Acylphosphatase, here from an Acidobacteriota bacterium, poses a problem of mixed chemistry. The site lies on β-strands and neighbouring loops where isoleucine, leucine and phenylalanine sit among acidic and basic side chains, so a binder must cover greasy surface while accommodating the charges around it. The binder here is a nanobody. All structures and effects come from computation, not from experiment.

Target sequence: MVARRFLITGQVQEVGYRFFVLRAAARHQVLGTVTNHPDGSVEVIAEGDRQAMADFKNDLATGPMMAEVTDIDETDIPVTGLFRDFRVDH

Starting nanobody: QVQLVESGGGLVQAGGSLRLSCAASGRTSSILMMGWFRQAPGKERESVAAIFWRSGSAHYADSVKGRFTISRDNSKNTVYLQMNSLKPEDTAVYYCAAVDIGTSKSAPAIVYWGQGTQVTVSS

This is the structural model for those sequences.
């Protein structure tokens, strides 16, 4: 189990990005949250298997058709074990 | 450098309530989240609750969900754990922790810990 914080910048709000992230998390069995930030970025907190996390990150970098991801800032964070699903957080 | 000071522990009868506080001081601008962990005698330390600093979103271990509430006061850099309907199995040393992600893109997060506060629930 590993945990990561991703900060995604680009054209990533109002383009279906958070729903894309929910579906990607389900495919890779990743738990956590996705949140829009007021500055236009998207923040993802994720816990999962190491390989699943790598595959999940690749999906985050792609995004849905209408999105344009220009950067992802990745930080290793401690595993909490407190997430039971993956959800949109406000 | 972040310093965490817990308070509010003590002895209480089953069914009672306690409120723990954790005051953060020092360089707190890059804290991602804060939370509470506990360790009972003969058991491993376990996560109890966490709150994200930006969103205020709270998450709980299943064993405390519905009984404990984590909250924060932004003006005091303080996190609270309201513990209701306490059971003897909640007896533990409770530790506050803060996850600092820093300003460097390549560095892993740093975790700061308080010294702990004892909670004892008698039957």
């Amino acid at each position: 189990m590993v945990a990561r914080r991703f900060l995604i910048t680009g054209q990533v709000q109002e383009v279906g990005y958070r729903f894309f992230v929910l579906r990607a998390a389900a495919r890779h069995q990743v738990l956590g949250t996705v949140t829009n930030h007021p500055d236009g970025s998207v923040e993802v907190i994720a816990e999962g298997d190491r390989q699943a996390m790598a595959d999940f990150k690749n999906d985050l970098a792609t995004g849905p058709m209408m999105a344009e991801v220009t950067d992802i800032d990745e930080t290793d964070i401690p595993v909490t074990g407190l997430f039971r699903d993956f959800r949109v957080d406000h | 450098q972040v310093q965490l000071v817990e308070s509010g522990g003590g002895l209480v009868q089953a069914g009672g309530s306690l409120r723990l506080s954790c005051a953060a001081s020092g360089r707190t601008s890059s804290i991602l989240m804060m939370g509470w962990f506990r360790q009972a005698p003969g058991k491993e330390r376990e996560s109890v609750a966490a709150i994200f600093w930006r969103s205020g979103s709270a998450h709980y271990a299943d064993s405390v969900k519905g009984r404990f509430t984590i909250s924060r006061d932004n003006s005091k850099n303080t996190v609270y754990l309201q513990m209701n309907s306490l059971k003897p199995e909640d007896t533990a040393v409770y530790y506050c922790a803060a996850v600092d992600i820093g300003t460097s893109k390549s560095a892993p997060a740093i975790v700061y810990w308080g010294q702990g506060t004892q909670v004892t629930v008698s039957s």

Numbering runs sequentially along each chain rather than by an antibody scheme. Substituted residues belong to the binder, and the residues they touch belong to the target. Each mutant is built on, and compared with, the incumbent, the best design so far.

## Mutant 1

Q: Leu32 in CDR1 packs against target Arg5, Ile45 and Ile77, while Ala50 in CDR2 grazes Leu82. Is Leu32→Phe + Ala50→Met worth making?

A: Probably not; binding is predicted to fall. Met50 reaches Thr80, Leu82 and Phe83, but Phe32 loses Ile77. Either larger side chain may fit poorly.

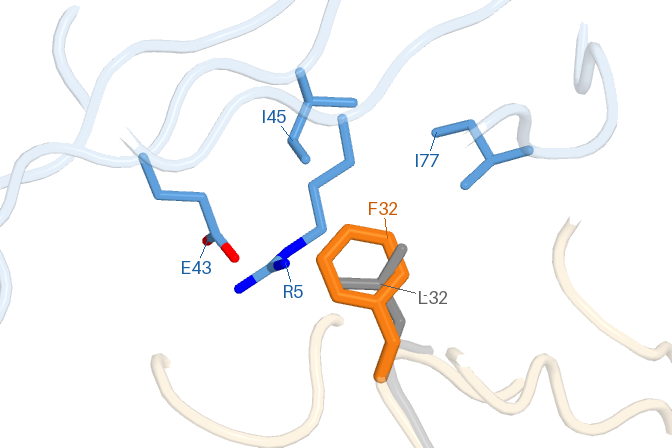
Leu32→Phe near target Arg5, Ile45 and Ile77, with the old side chain gray, the new one orange and target residues blue. In every panel, a dashed line is a polar contact in that particular model; some don't hold up in repeat predictions, and the text doesn't count them.

## Mutant 2

Q: Ser55 in CDR2 hydrogen-bonds to target Asp89. Lys105 in CDR3 forms a salt bridge with Asp71 and lies against Asp73. Does Ser55→Asp + Lys105→Arg gain or lose affinity?

A: It loses predicted affinity. Arg105 keeps those contacts and adds a hydrogen bond to the Ile72 backbone. Asp55, however, sits near Asp89, and binder Ser57 loses its bond to that residue. Charge repulsion is the likely cause.

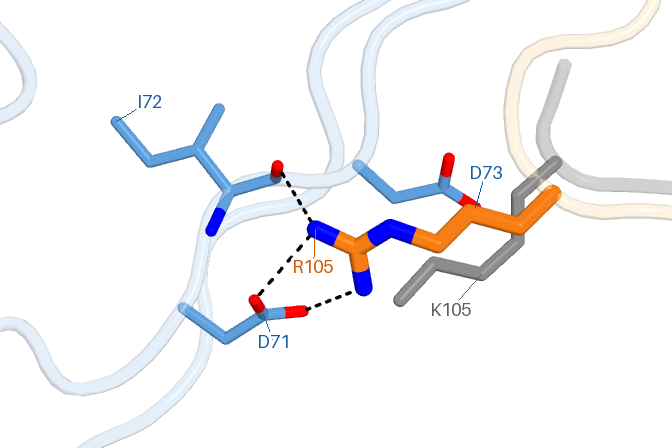
Lys105→Arg beside target Asp71, Ile72 and Asp73.

## Mutant 3

Q: Ser55 and Ser57 both hydrogen-bond to target Asp89. Is Ser55→Leu + Ser57→Thr worth synthesizing for tighter binding?

A: Probably not; predicted binding looks unchanged, and the incumbent stays. Thr57 keeps the bond, while Leu55 rests on Thr35 and His90. New packing may offset the lost hydroxyl.

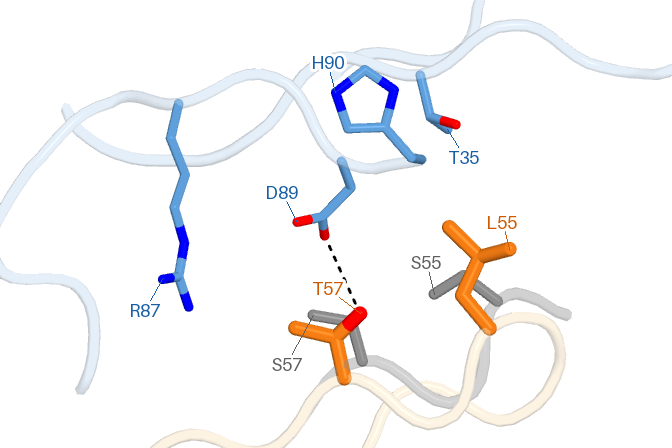
Ser55→Leu + Ser57→Thr near target Thr35, Asp89 and His90.

## Mutant 4

Q: Leu32 covers target Arg5, Ile45 and Ile77, and Ile101 in CDR3 meets Arg5 and Thr75. What happens with Leu32→Met + Ile101→Gln?

A: Predicted binding deteriorates sharply. No reliable complex emerges, so contacts cannot explain it. Trading branched hydrocarbons for flexible chains, one of them polar, may loosen this patch.

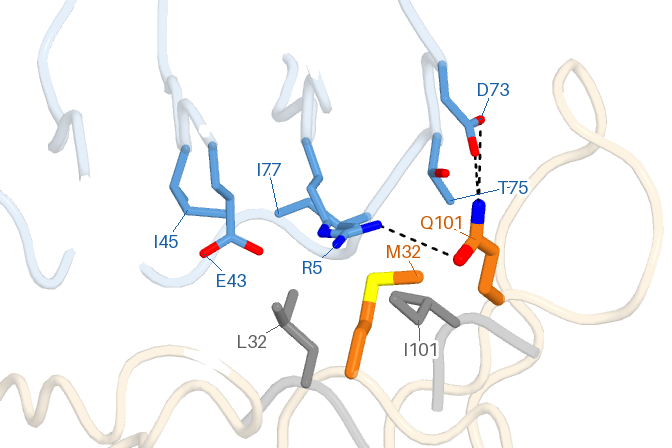
Leu32→Met + Ile101→Gln around target Arg5, Ile45, Thr75 and Ile77.

## Mutant 5

Q: Ala50 skims target Leu82, and Phe52 in CDR2 packs against Ile45 and Phe83. Should Ala50→Pro + Phe52→Trp count as a gain of binding?

A: No, a large loss is predicted, and the binder's placement is uncertain. Proline could disturb the strand leading into CDR2, or tryptophan could be too bulky.

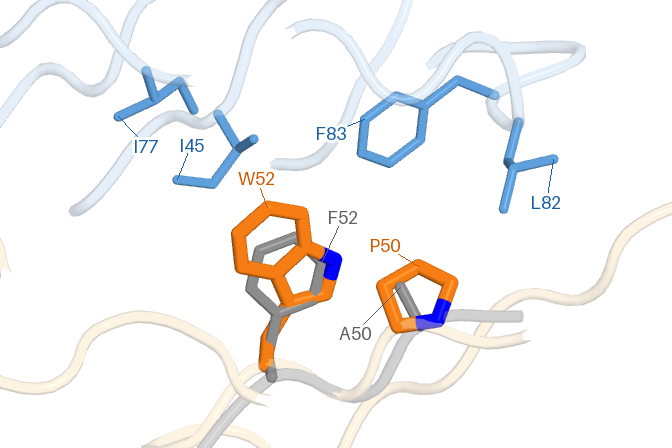
Ala50→Pro + Phe52→Trp near target Ile45, Leu82 and Phe83.

## Mutant 6

Q: Ala50 hardly reaches target Leu82, while Ile101 lies on Arg5 and Thr75. Does Ala50→Val + Ile101→His make a better or a worse binder?

A: A worse one, by prediction. Val50 packs against Leu82, but His101 loses Arg5. Binder Leu32 also leaves Ile45 and Ile77, and Ser55 releases Asp89, suggesting a broader shift in fit.

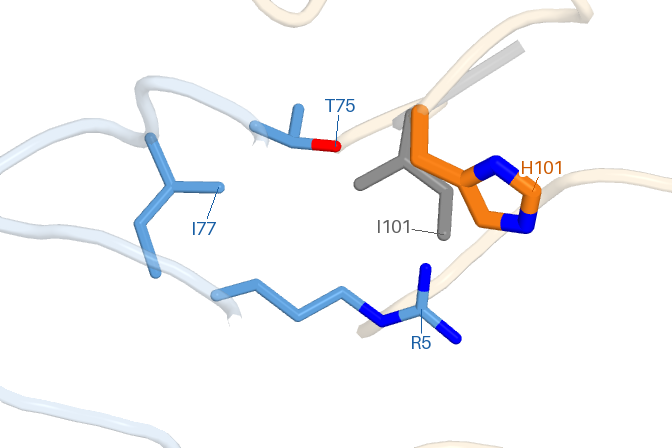
Ile101→His near target Arg5, Thr75 and Ile77.

## Mutant 7

Q: Leu32 touches target Arg5, Ile45 and Ile77, and Arg54 in CDR2 leans on His37. Is Leu32→Tyr + Arg54→Thr worth a try?

A: Probably not; a steep fall in binding is predicted. Tyr32 loses Arg5, though Thr54 retains His37 and binder Met33 gains Thr80. These modest changes do not explain so large a drop.

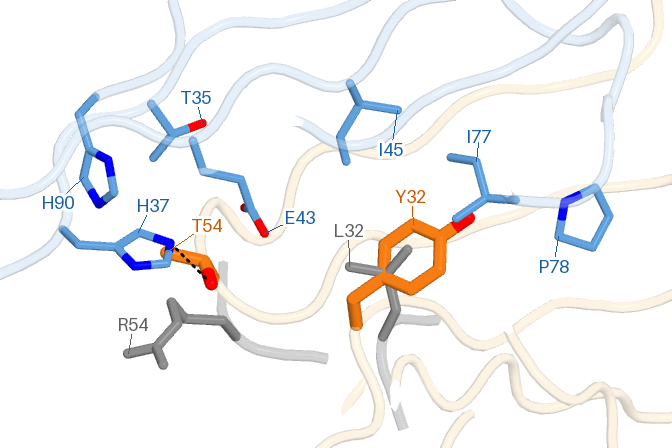
Leu32→Tyr + Arg54→Thr near target His37, Ile45 and Ile77.

## Mutant 8

Q: Arg54 rests on target His37, and Ser55 bonds to Asp89. Which way does affinity move with Arg54→Trp + Ser55→Glu?

A: Predicted affinity falls. Trp54 covers His37 and Pro38, and binder Met33 gains Thr80, but Glu55 lands near Glu43 and Asp89. As with aspartate, like charges probably repel.

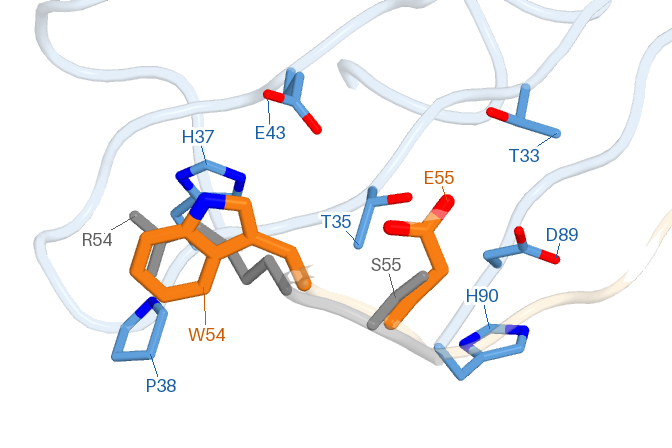
Arg54→Trp + Ser55→Glu near target His37, Pro38, Glu43 and Asp89.

## Mutant 9

Q: Met33 in CDR1 only brushes target Thr80, as Ala107 in CDR3 does Thr75. Is Met33→Thr + Ala107→Gln worth synthesizing?

A: No, it is expected to bind far worse. Thr33 has no stable contact, Gln107 stays marginal, and binder Ser55 loses Asp89. The contacts explain little; Met33 may support the binder's own loops.

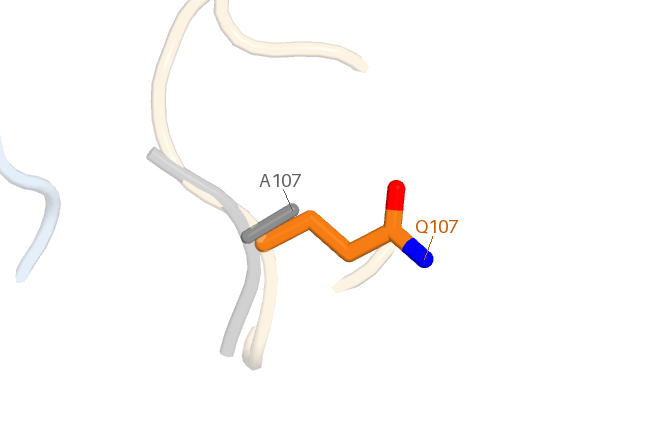
Ala107→Gln, with no target residue close enough to be drawn.

## Mutant 10

Q: Ser55 bonds to target Asp89, while Lys105 pairs with Asp71 and touches Asp73. What happens with Ser55→Thr + Lys105→Arg?

A: Predicted binding improves, and this becomes the incumbent. Thr55 only grazes Thr35, Asp89 and His90. Arg105 keeps lysine's contacts and bonds to the Ile72 backbone, while binder Ser106 gains a bond to Asp73. The branched guanidinium probably suits this acidic stretch, though its share is not isolated. Mutant 2 differs only at position 55, so threonine is favored over aspartate there.

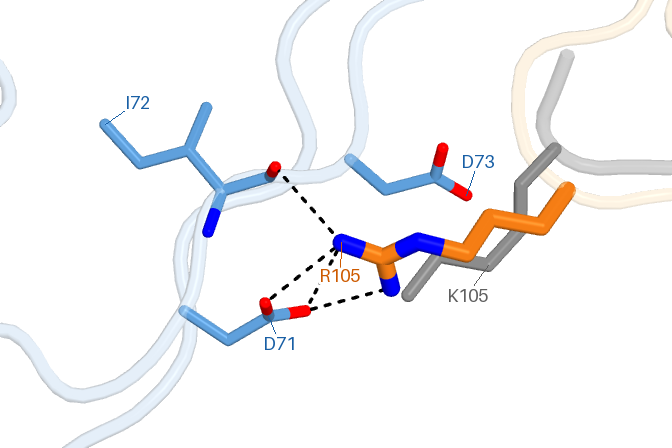
Lys105→Arg beside target Asp71, Ile72 and Asp73.

## Mutant 11

Q: Phe52 contacts target Ile45 and Phe83, and Ser57 bonds to Asp89. Is Phe52→Trp + Ser57→His a gain-of-binding variant?

A: No, it loses heavily in the prediction. Both new residues keep their partners, but binder His59 loses a hydrogen bond to target Arg87, and binder Ser106 one to Asp73. Extra bulk may displace the binder.

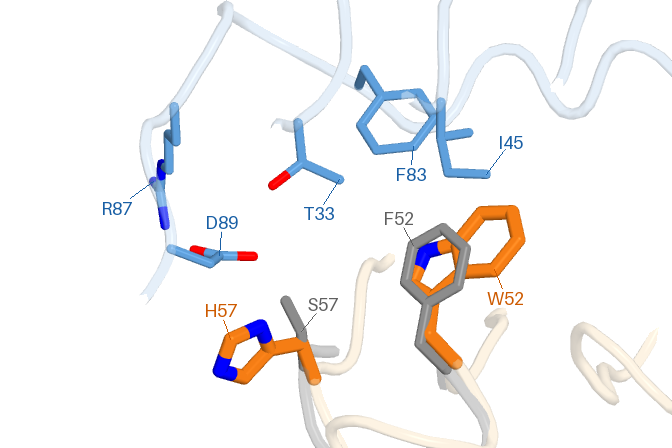
Phe52→Trp + Ser57→His near target Ile45, Phe83, Arg87 and Asp89.

## Mutant 12

Q: Ile101 packs against target Arg5 and Thr75. Ser106 in CDR3 hydrogen-bonds to Asp73 and the Glu74 backbone. Is Ile101→Val + Ser106→Asp better or worse?

A: It is modelled as a worse binder. Val101 keeps its partners, but Asp106 makes no lasting contact. A carboxylate cannot donate hydrogen bonds as a hydroxyl does, and is probably unwelcome beside acidic residues.

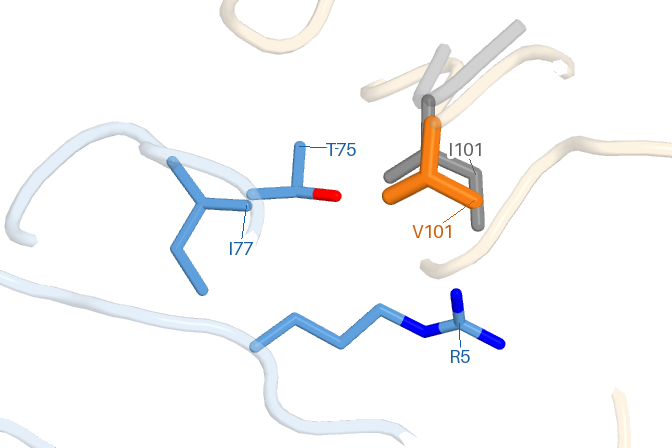
Ile101→Val near target Arg5, Thr75 and Ile77.

## Mutant 13

Q: Phe52 sits against target Ile45 and Phe83, and Val111 in CDR3 against Pro78. Is Phe52→Lys + Val111→Tyr worth it?

A: Probably not; weaker binding is predicted. Lys52 keeps Ile45, leaves Phe83, bonds to Thr33 and Thr35 and forms a salt bridge with Asp89. Tyr111 stays on Pro78. Binder Thr55 gains a bond to Asp89, while Ser106 loses one to Asp73. The new polar contacts may not repay the cost of stripping water from lysine.

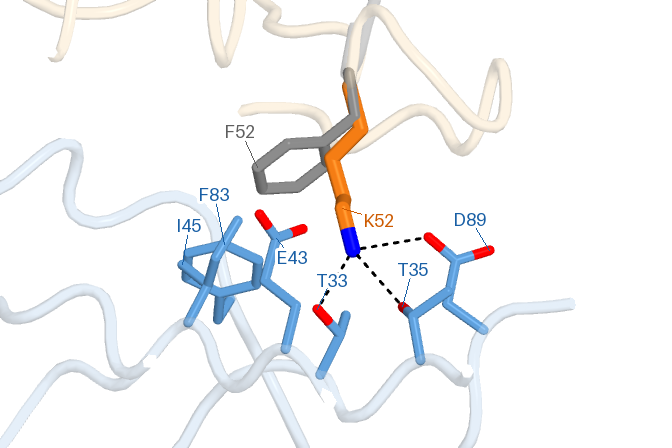
Phe52→Lys near target Thr33, Thr35, Ile45 and Asp89.

## Mutant 14

Q: Thr55 lightly touches target Thr35, Asp89 and His90, and Val111 covers Pro78. Does Thr55→Ile + Val111→Ile gain or lose affinity?

A: It loses computed affinity. Ile55 packs against Thr35 and Asp89, and Ile111 retains Pro78, but binder Leu32 loses Arg5 and Ser106 releases Asp73. Small additions may unsettle distant contacts.

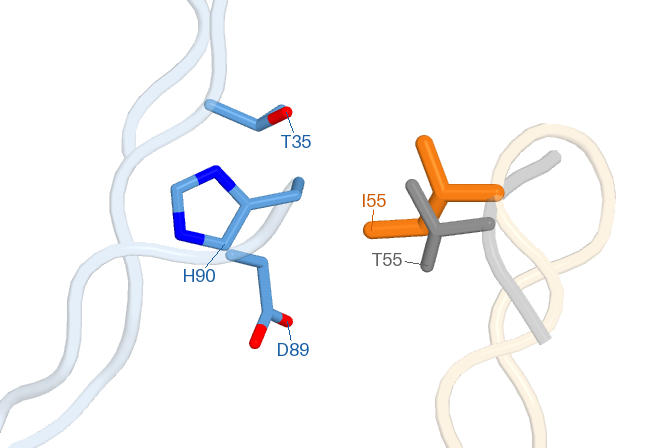
Thr55→Ile near target Thr35, Asp89 and His90.

## Mutant 15

Q: Leu32 meets target Arg5, Ile45 and Ile77, and Ser106 bonds to Asp73 and Glu74. Is Leu32→Phe + Ser106→Thr worth synthesizing?

A: No, much weaker binding is predicted. Phe32 keeps its partners and binder Met33 gains Thr80, but Thr106 disengages and binder Arg105 loses the Ile72 backbone. The added methyl or the ring may push CDR3 out of position.

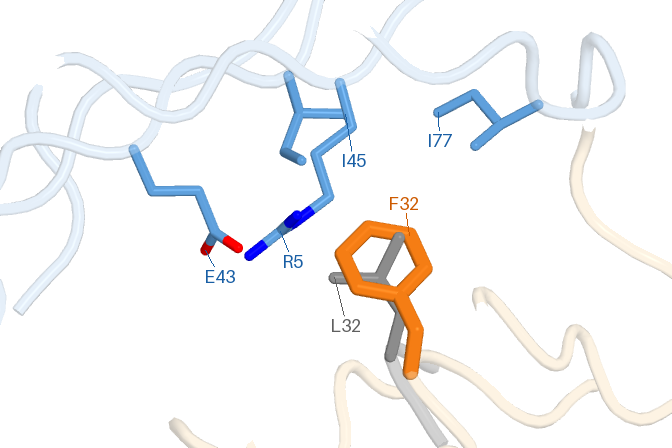
Leu32→Phe near target Arg5, Ile45 and Ile77.

## Mutant 16

Q: Ala50 grazes target Leu82. Ala109 in CDR3 pairs backbone to backbone with Asp76 and packs against Ile77. What does Ala50→Pro + Ala109→Arg do?

A: Predicted binding deteriorates greatly, with no dependable complex to inspect. Arginine may crowd the backbone pairing, though proline, shared with mutant 5, is also suspect.

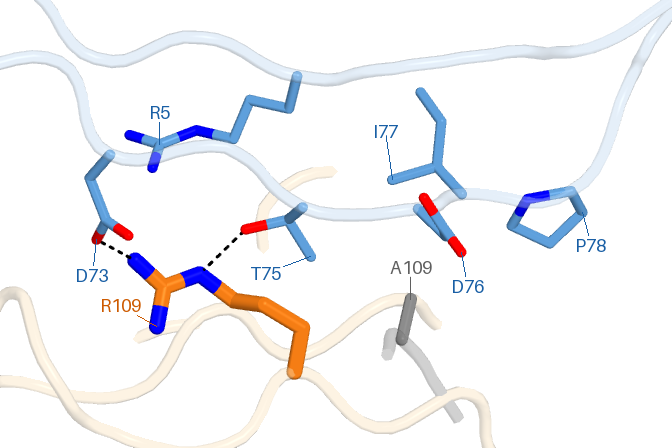
Ala109→Arg near target Arg5, Asp76, Ile77 and Pro78.

## Mutant 17

Q: In the incumbent, Arg54 hydrogen-bonds to target Thr35 and His37, and Arg105 engages Asp71, Ile72 and Asp73. Does Arg54→Ser + Arg105→Lys count as a gain?

A: No, a loss is predicted. Ser54 appears too short to hold a contact, and Lys105 keeps the salt bridge but loses Ile72. Binder His59 and Ser106 also lose bonds to Arg87 and Asp73, respectively. Arginine's reach may matter at either site.

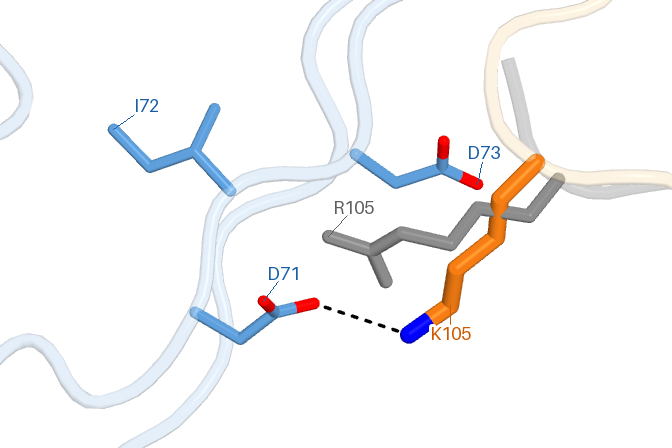
Arg105→Lys beside target Asp71, Ile72 and Asp73.

## Mutant 18

Q: Phe52 touches target Ile45 and Phe83, and Ser57 bonds to Asp89. Is Phe52→Tyr + Ser57→Leu a better or a worse binder?

A: Far worse, by prediction. Tyr52 keeps only Ile45, Leu57 touches Asp89 without bonding, and binder His59 loses its bond to Arg87. Covering a carboxylate with hydrocarbon is probably costly, and tyrosine may crowd its site.

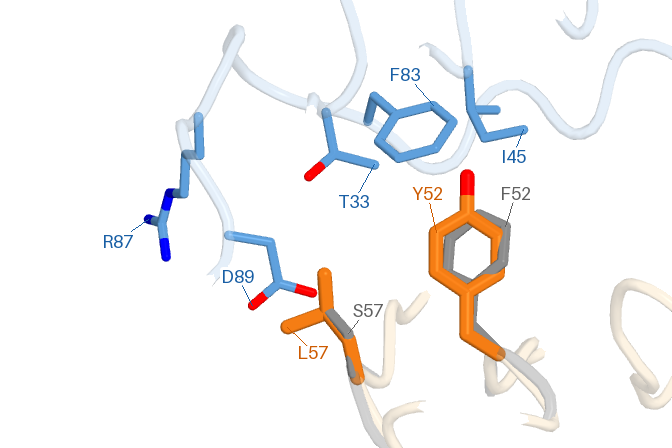
Phe52→Tyr + Ser57→Leu near target Ile45, Phe83, Arg87 and Asp89.

## Mutant 19

Q: Phe52 packs against target Ile45 and Phe83, and Ile101 against Arg5 and Thr75. Is Phe52→Leu + Ile101→Leu worth making?

A: Probably, yes. A gain in binding is predicted, making this the incumbent. Leu52 trades Phe83 for Thr33 while keeping Ile45, and Leu101 retains its partners. Binder Thr55 settles against Asp89, and Val99 reaches Ile77. The leucines may allow a closer fit, though neither earns the credit alone.

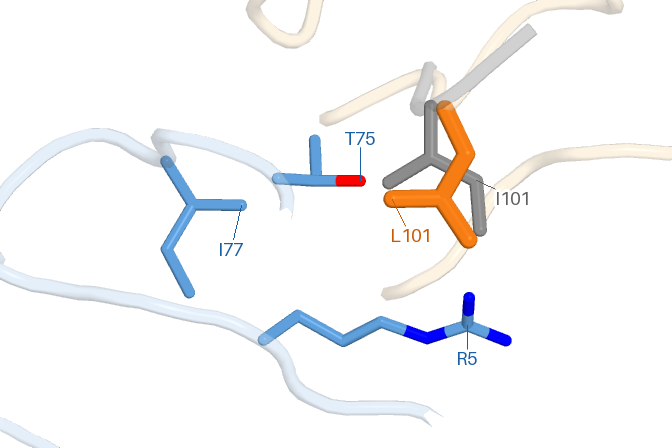
Ile101→Leu near target Arg5, Thr75 and Ile77.

## What the target wants

The best design is mutant 19, carrying Phe52→Leu + Ser55→Thr + Ile101→Leu + Lys105→Arg. It is predicted to bind far better than the start, with a confidently modelled interface.

Final sequence: QVQLVESGGGLVQAGGSLRLSCAASGRTSSILMMGWFRQAPGKERESVAAILWRTGSAHYADSVKGRFTISRDNSKNTVYLQMNSLKPEDTAVYYCAAVDLGTSRSAPAIVYWGQGTQVTVSS

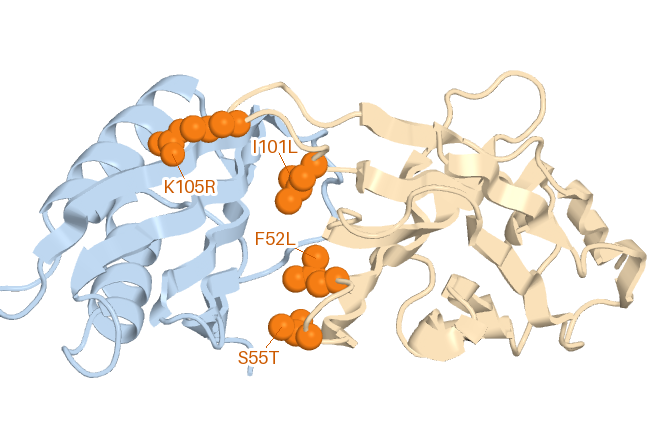
The final complex, target pale blue and binder pale orange, with side chains that differ from the start as orange spheres.

The predictions favor moderate-sized aliphatic side chains at the center. Binder Leu32, Leu52 and Leu101 together cover target Arg5, Thr33, Ile45, Thr75 and Ile77. Binder Val99, Ala109 and Val111 line Ile77 and Pro78, with Ala109 also pairing with the Asp76 backbone.

Around them, the predictions favor hydrogen-bond donors and complementary charges: binder Arg105 at target Asp71 through Asp73, Arg54 at His37, and small, neutral Thr55 and Ser57 near Asp89. Binder His59 meets target Leu82, Phe83 and Arg87. The framework, never varied, contributes Ser47 at target Thr80 and Leu82, and Asp62 in a salt bridge with Arg84.

They disfavor acids at binder positions 55 and 106, aromatic rings at 32, rings larger than phenylalanine's at 52, proline at 50, and bulk at 57 or 109. Because every mutant combines substitutions, these preferences remain inferences, and added contacts alone do not assure better predicted binding.